# Mutating a nanobody against a Sphingomonas protein

The target was the C-type lysozyme inhibitor domain-containing protein from Sphingomonas.

Target sequence: MIRLFIASLALAAVPASAQQPALTFETGKALPISPGAWSYSATPAGSEARYGNLLSIRCDRTSRTVIISRPGTPPAVLSIATSALTRAIPSTGRVAATDPLLDAIAFSRGRFLVWGGAGATLAIPSWPEAARSIEDCRI

Starting nanobody, numbered sequentially: QLQLVESGGGLVQAGGSLRLSCTASGSANVMGWFRQGPGKEREFVAVIFIRRGSIYYVDSVKGRFTISRDNAKNTLYLQMNSLKSEDTAVYYCAAAVYLDSSGVKYWGKGTRVTVSS

Every structure here, and every gain, loss or lack of change, was computed rather than measured.

## Serine for Arg52, phenylalanine for Tyr98

The first binder variant carried serine in place of Arg52 and phenylalanine in place of Tyr98. Arg52 had formed a salt bridge with target Glu135, hydrogen-bonded to the Arg138 backbone and touched Ile139, while Tyr98 had rested against target Arg132.

Predicted affinity increased, and this became the working design. Ser52 hydrogen-bonded to Glu135, and Phe98 kept a ring against Arg132. Since the mutations came together, neither could be credited alone.

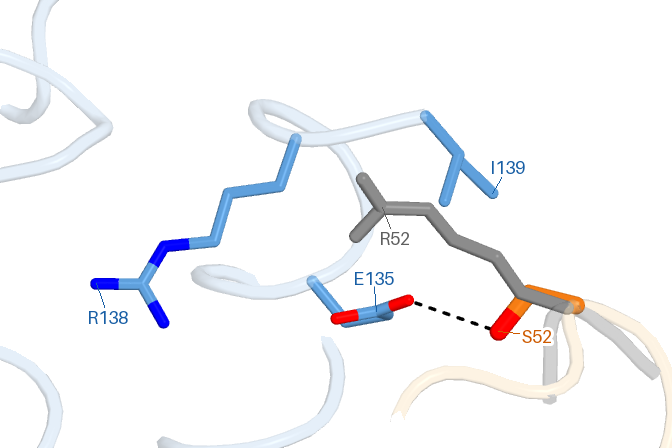
Serine (orange) in place of Arg52 (gray), with target Glu135, Arg138 and Ile139 (blue). In every panel, a dashed line is a polar contact in that particular model; only those that persist from model to model count as bonds in the text.

## Glycine for Phe98

Glycine in place of Phe98 removed the side chain lying against target Arg132. The modelled interaction got much weaker, and no reliable binding pose emerged. Losing the ring and loosening the loop may both have contributed.

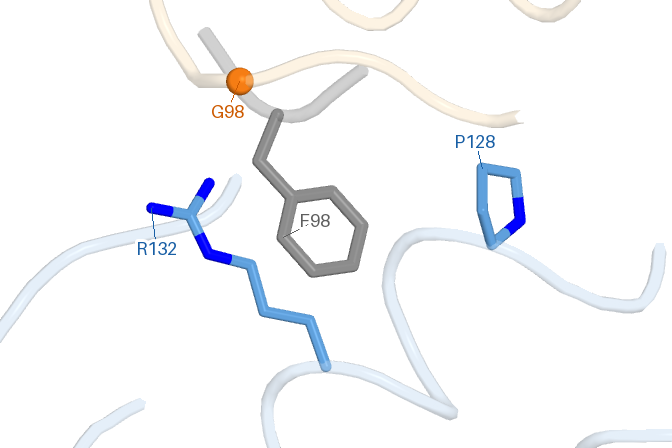
Glycine in place of Phe98, overlaid on the earlier pose near target Pro128 and Arg132.

## Histidine for Phe49, aspartate for Ser102

This variant had histidine in place of Phe49 and aspartate in place of Ser102. Phe49 had sat against target Phe107, Ala131 and Glu135, whereas Ser102 had only grazed target Glu129 and Arg132.

The pair scored far below the working design. His49 hydrogen-bonded to target Asp103 but did not reach Ala131, and Asp102 remained peripheral. The smaller ring may have filled the site poorly, though its effect was not isolated.

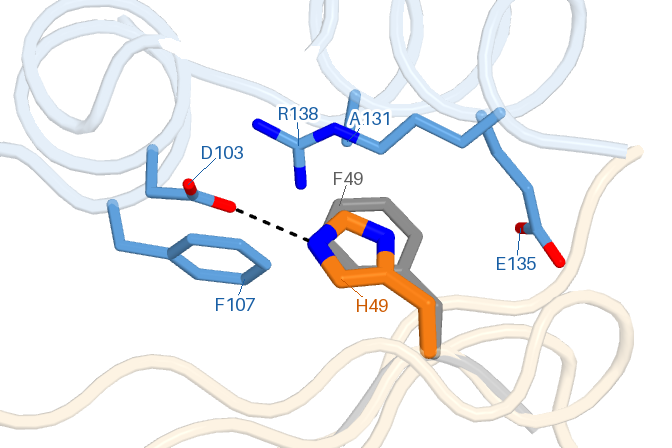
Histidine in place of Phe49, overlaid in the new pose among target Asp103, Phe107, Ala131 and Glu135.

## Glutamine for Phe49, serine for Phe98

Glutamine in place of Phe49 and serine in place of Phe98 changed the rings facing target Phe107 and Arg132, respectively. Predicted affinity decreased sharply. Without a trustworthy pose, the loss of aromatic packing was only a plausible explanation.

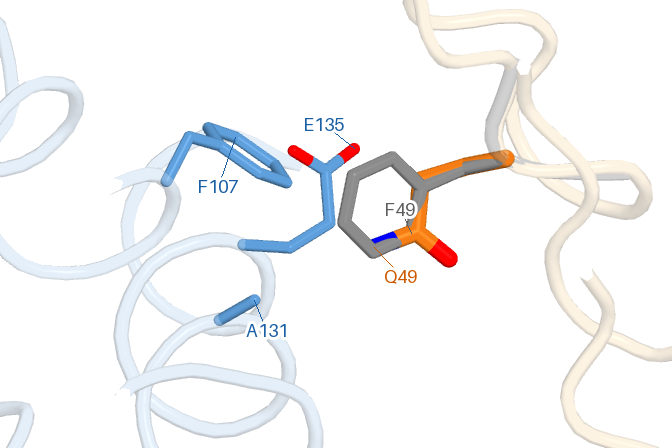
Glutamine in place of Phe49, overlaid on the earlier pose near target Phe107, Ala131 and Glu135.

## Aspartate for Tyr56

Next came aspartate in place of Tyr56, which had lain against target Asp103, Phe107 and Arg138 and hydrogen-bonded to Glu135 and Arg138. The mutation was predicted to be very damaging. Asp56 touched only Asp103, so repulsion between the two carboxylates probably compounded the lost contacts.

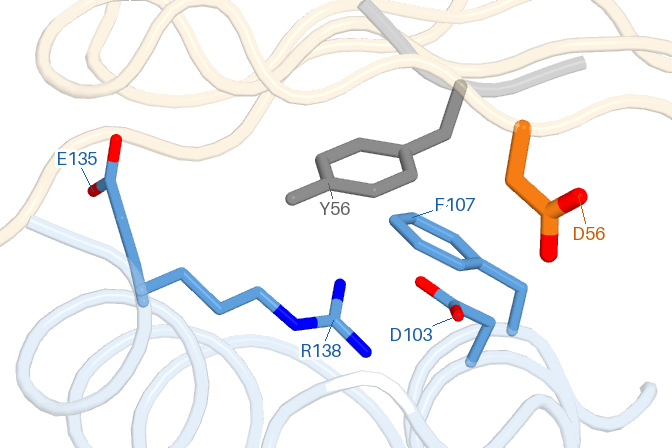
Aspartate in place of Tyr56, with target Asp103, Phe107, Glu135 and Arg138.

## Tryptophan for Val47

Tryptophan in place of Val47 enlarged a side chain that touched target Phe107. This variant was predicted to bind much worse. Trp47 reached both Phe107 and target Trp127, but binder Ser54 and Tyr56 lost their hydrogen bonds to target Glu135. The added bulk may have nudged the surfaces out of register.

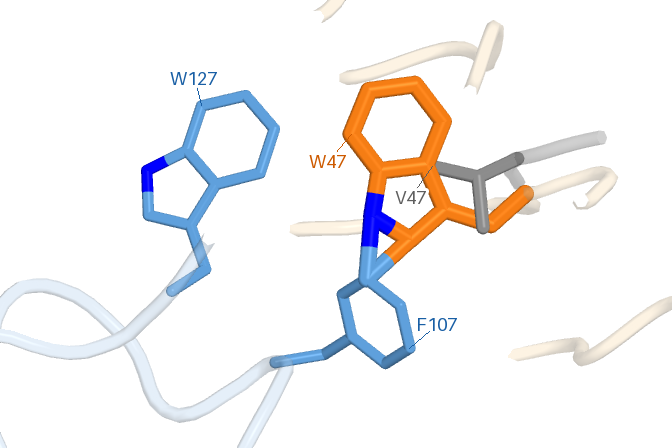
Tryptophan in place of Val47, with target Phe107 and Trp127.

## Tyrosine for Phe49

Tyrosine in place of Phe49 added a hydroxyl to the ring nestled among target Phe107, Ala131 and Glu135. The modelled interaction got much stronger, and this variant became the working design.

Tyr49 kept those contacts and hydrogen-bonded to target Asp103. Nearby, binder Arg51 gained a salt bridge and a backbone hydrogen bond to Glu135, while binder Tyr56 left Phe107. Histidine had also reached Asp103, so tyrosine's likely advantage was making that bond while still filling the site.

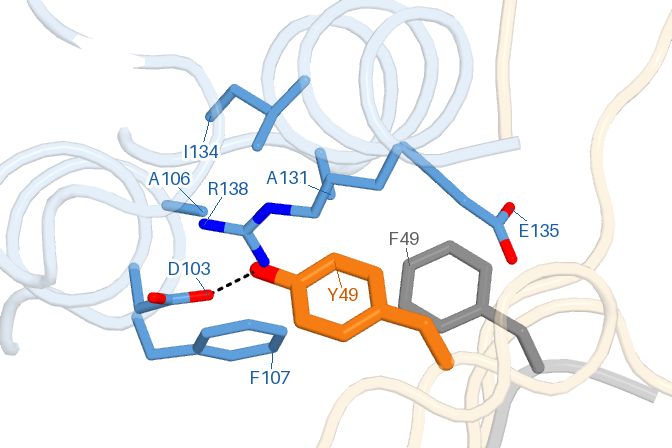
Tyrosine in place of Phe49, with target Asp103, Phe107, Ala131 and Glu135.

## Isoleucine for Tyr56, arginine for Ser102

Isoleucine in place of Tyr56 was paired with arginine in place of Ser102. Tyr56 now rested on target Asp103 and Ala104, and Ser102 still skirted target Glu129 and Arg132.

The variant scored far below the new working design. Ile56 touched Asp103 alone, Arg102 made little contact, and binder Tyr49 no longer packed against Asp103. Tyr56 may have supported its neighbours, but a cost from the arginine could not be excluded.

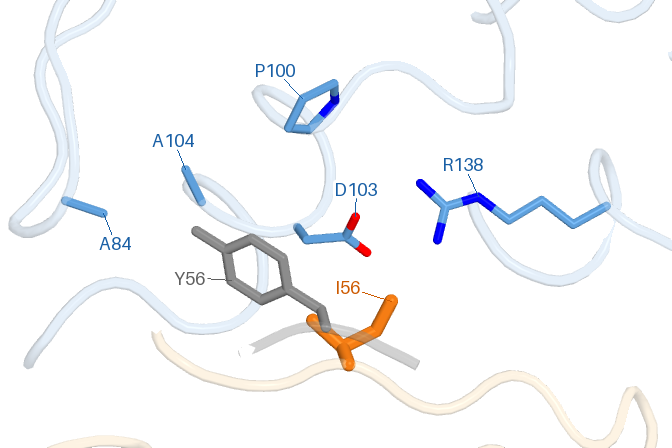
Isoleucine in place of Tyr56, with target Asp103, Ala104 and Arg138.

## Glutamate for Phe98

Glutamate in place of Phe98 put a negative charge where the ring had met target Pro128 and Arg132. Predicted affinity decreased steeply, and the binder could not be placed with confidence. An opposite charge near Arg132 apparently could not substitute for the ring.

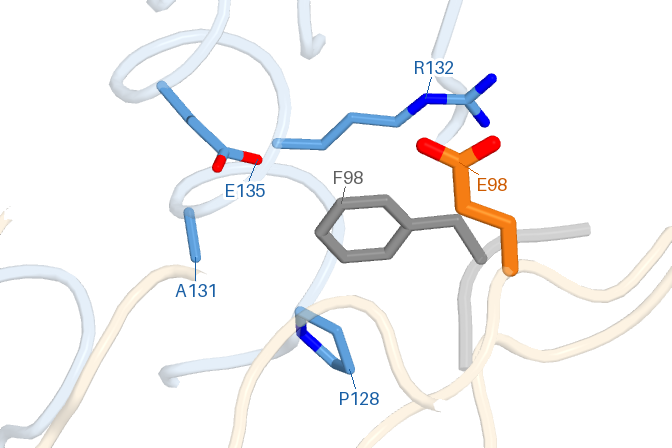
Glutamate in place of Phe98, overlaid on the earlier pose near target Pro128 and Arg132.

## Glutamine for Phe98

Glutamine in place of Phe98 offered a neutral amide to the same target residues, Pro128 and Arg132. It was predicted to bind far worse, again without a dependable pose. This suggested that glutamate's problem had gone beyond its charge.

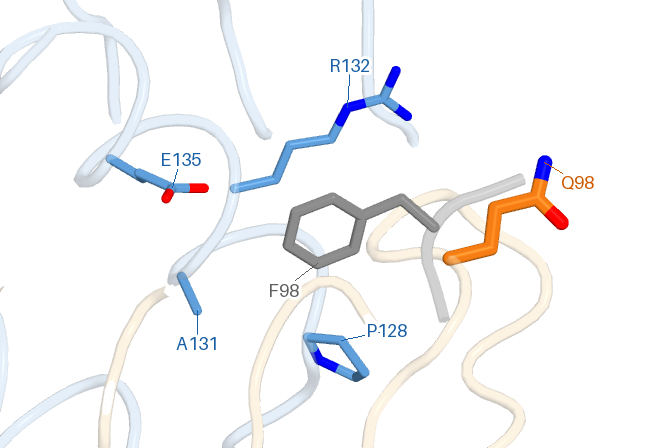
Glutamine in place of Phe98, overlaid on the earlier pose near target Pro128 and Arg132.

## Lysine for Arg51

This variant had lysine in place of Arg51. The arginine had formed salt bridges with target Glu135 and Asp136, touched Ile139 and bonded to Glu135 through its own backbone.

The mutation was predicted to be tolerated, with no real gain, so Arg51 stayed. Lys51 kept the backbone bond and the Ile139 contact but neither salt bridge, implying that those close pairings were dispensable.

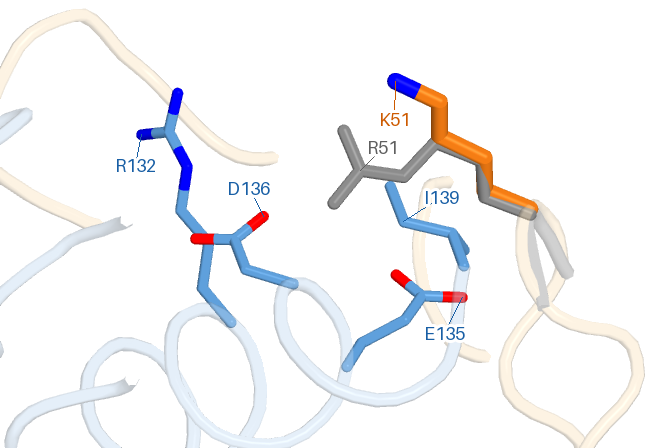
Lysine in place of Arg51, with target Glu135, Asp136 and Ile139.

## Tyrosine for Arg51

Tyrosine in place of Arg51 removed the positive charge beside target Glu135 and Asp136. The modelled interaction got weaker. Tyr51 made the same contacts as lysine, so contacts alone did not explain the difference. A positive charge may help near this acidic patch even without a salt bridge.

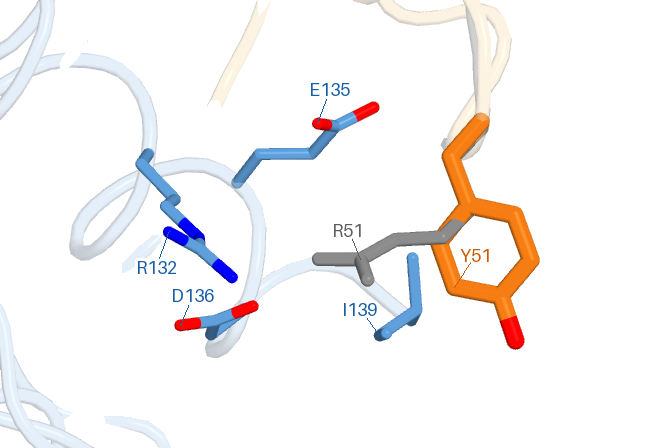
Tyrosine in place of Arg51, with target Glu135, Asp136 and Ile139.

## Glutamine for Leu99

Glutamine in place of Leu99 altered a residue whose backbone hydrogen-bonded to target Arg132. Predicted affinity was essentially unchanged, and Leu99 was retained. Gln99 only brushed Arg132, suggesting that little depended on this side chain.

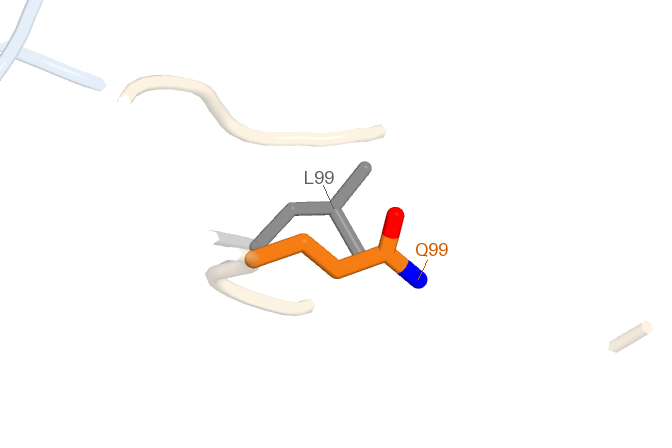
Glutamine in place of Leu99, with no target residue near enough to draw.

## Phenylalanine for Ser54, histidine for Ser101

Phenylalanine in place of Ser54 came with histidine in place of Ser101. Ser54 had scarcely reached target Arg138, and Ser101 had shared a backbone-to-backbone hydrogen bond with target Tyr40.

The variant scored about level with the working design and was not adopted. Phe54 leaned on Arg138, while His101 kept the backbone bond and added one from its side chain to the Tyr40 backbone. These new contacts perhaps only repaid the cost of displacing water and ordering larger side chains.

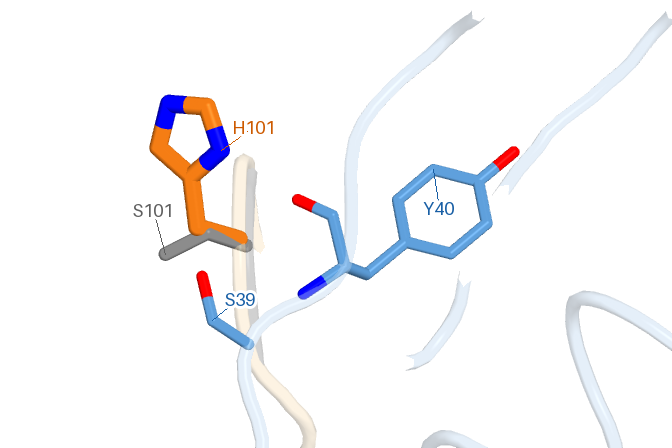
Histidine in place of Ser101, with target Ser39 and Tyr40.

## Isoleucine for Ser102

Isoleucine in place of Ser102 set a hydrophobic group at the fringe of target Glu129 and Arg132. It was predicted to bind about equally well, and serine stayed. Ile102 merely skimmed those residues and target Trp38, probably burying too little surface to matter.

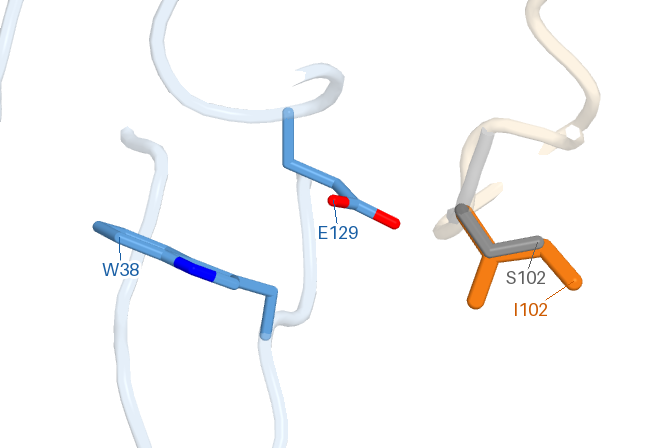
Isoleucine in place of Ser102, with target Trp38 and Glu129.

## Lysine for Tyr49

Lysine in place of Tyr49 exchanged the ring that bonded to target Asp103 and contacted Phe107, Ala131 and Glu135 for a flexible, charged chain. Predicted affinity decreased greatly. Lys49 formed a salt bridge with Asp103, but lost Ala131 and approached the positive target Arg138. Poorer packing and repulsion likely outweighed the bridge.

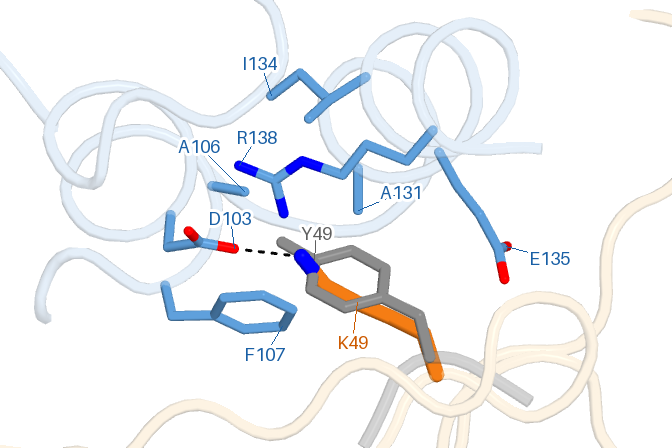
Lysine in place of Tyr49, with target Asp103, Phe107, Ala131 and Arg138.

## Tyrosine for Ser52

Tyrosine in place of Ser52 enlarged a residue tucked against target Glu135 and Arg138, where its backbone and hydroxyl both bonded to Glu135. The modelled interaction got far weaker. Tyr52 touched only target Ile139, and binder Arg51 lost its Glu135 salt bridge and Ile139 contact. The ring was probably too large for serine's niche.

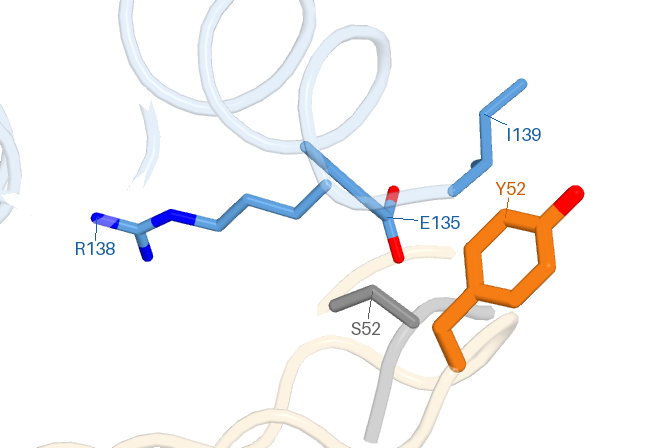
Tyrosine in place of Ser52, with target Glu135, Arg138 and Ile139.

## Leucine for Phe98

Leucine in place of Phe98 kept a hydrophobic side chain at the position facing target Pro128 and Arg132. It was predicted to be severely damaging and gave no reliable pose. Hydrophobicity alone seemed insufficient. A flat aromatic face, which can lie against both proline and arginine, best accounted for the results at this position.

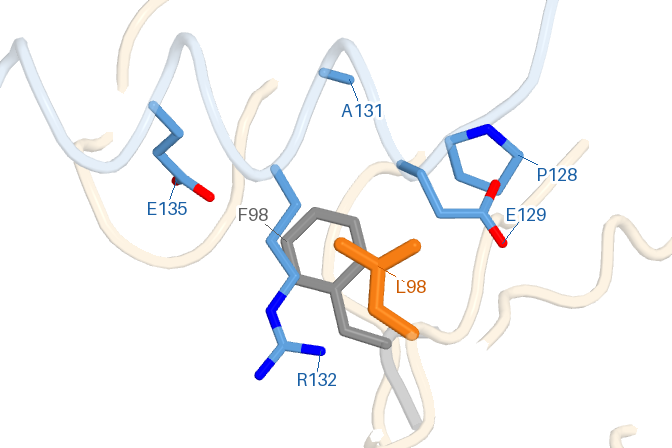
Leucine in place of Phe98, overlaid on the earlier pose near target Pro128 and Arg132.

## The final design

The best design carried tyrosine in place of Phe49, serine in place of Arg52 and phenylalanine in place of Tyr98. It was predicted to bind far better than the starting nanobody, with a confidently modelled interface.

Final sequence: QLQLVESGGGLVQAGGSLRLSCTASGSANVMGWFRQGPGKEREFVAVIYIRSGSIYYVDSVKGRFTISRDNAKNTLYLQMNSLKSEDTAVYYCAAAVFLDSSGVKYWGKGTRVTVSS

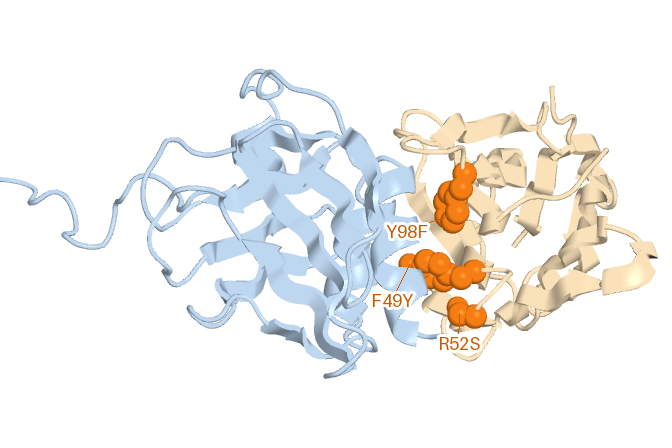
The final complex, with the target pale blue, the binder pale orange and the mutated side chains as orange spheres.

## What this target wants from a binder

The predictions favored aromatic rings against the target's helices. At binder position 49 they preferred tyrosine, which covered target Phe107 and Ala131 while bonding to Asp103. At 98 they favored a ring against target Pro128 and Arg132, and every nonaromatic replacement fared far worse. Tyrosine also appeared preferable at 56, although only aspartate was tested there alone.

Around target Glu135, they favored a small hydrogen-bonding serine at binder position 52 and a positive residue, arginine or lysine, at 51. Binder positions 54, 99, 101 and 102 accepted some substitutions without predicted benefit.

The predictions argued against large rings at 47 and 52, a negative charge at 56 beside target Asp103, and trading the ring at 49 or 98 for a charged side chain, even with an opposite charge nearby.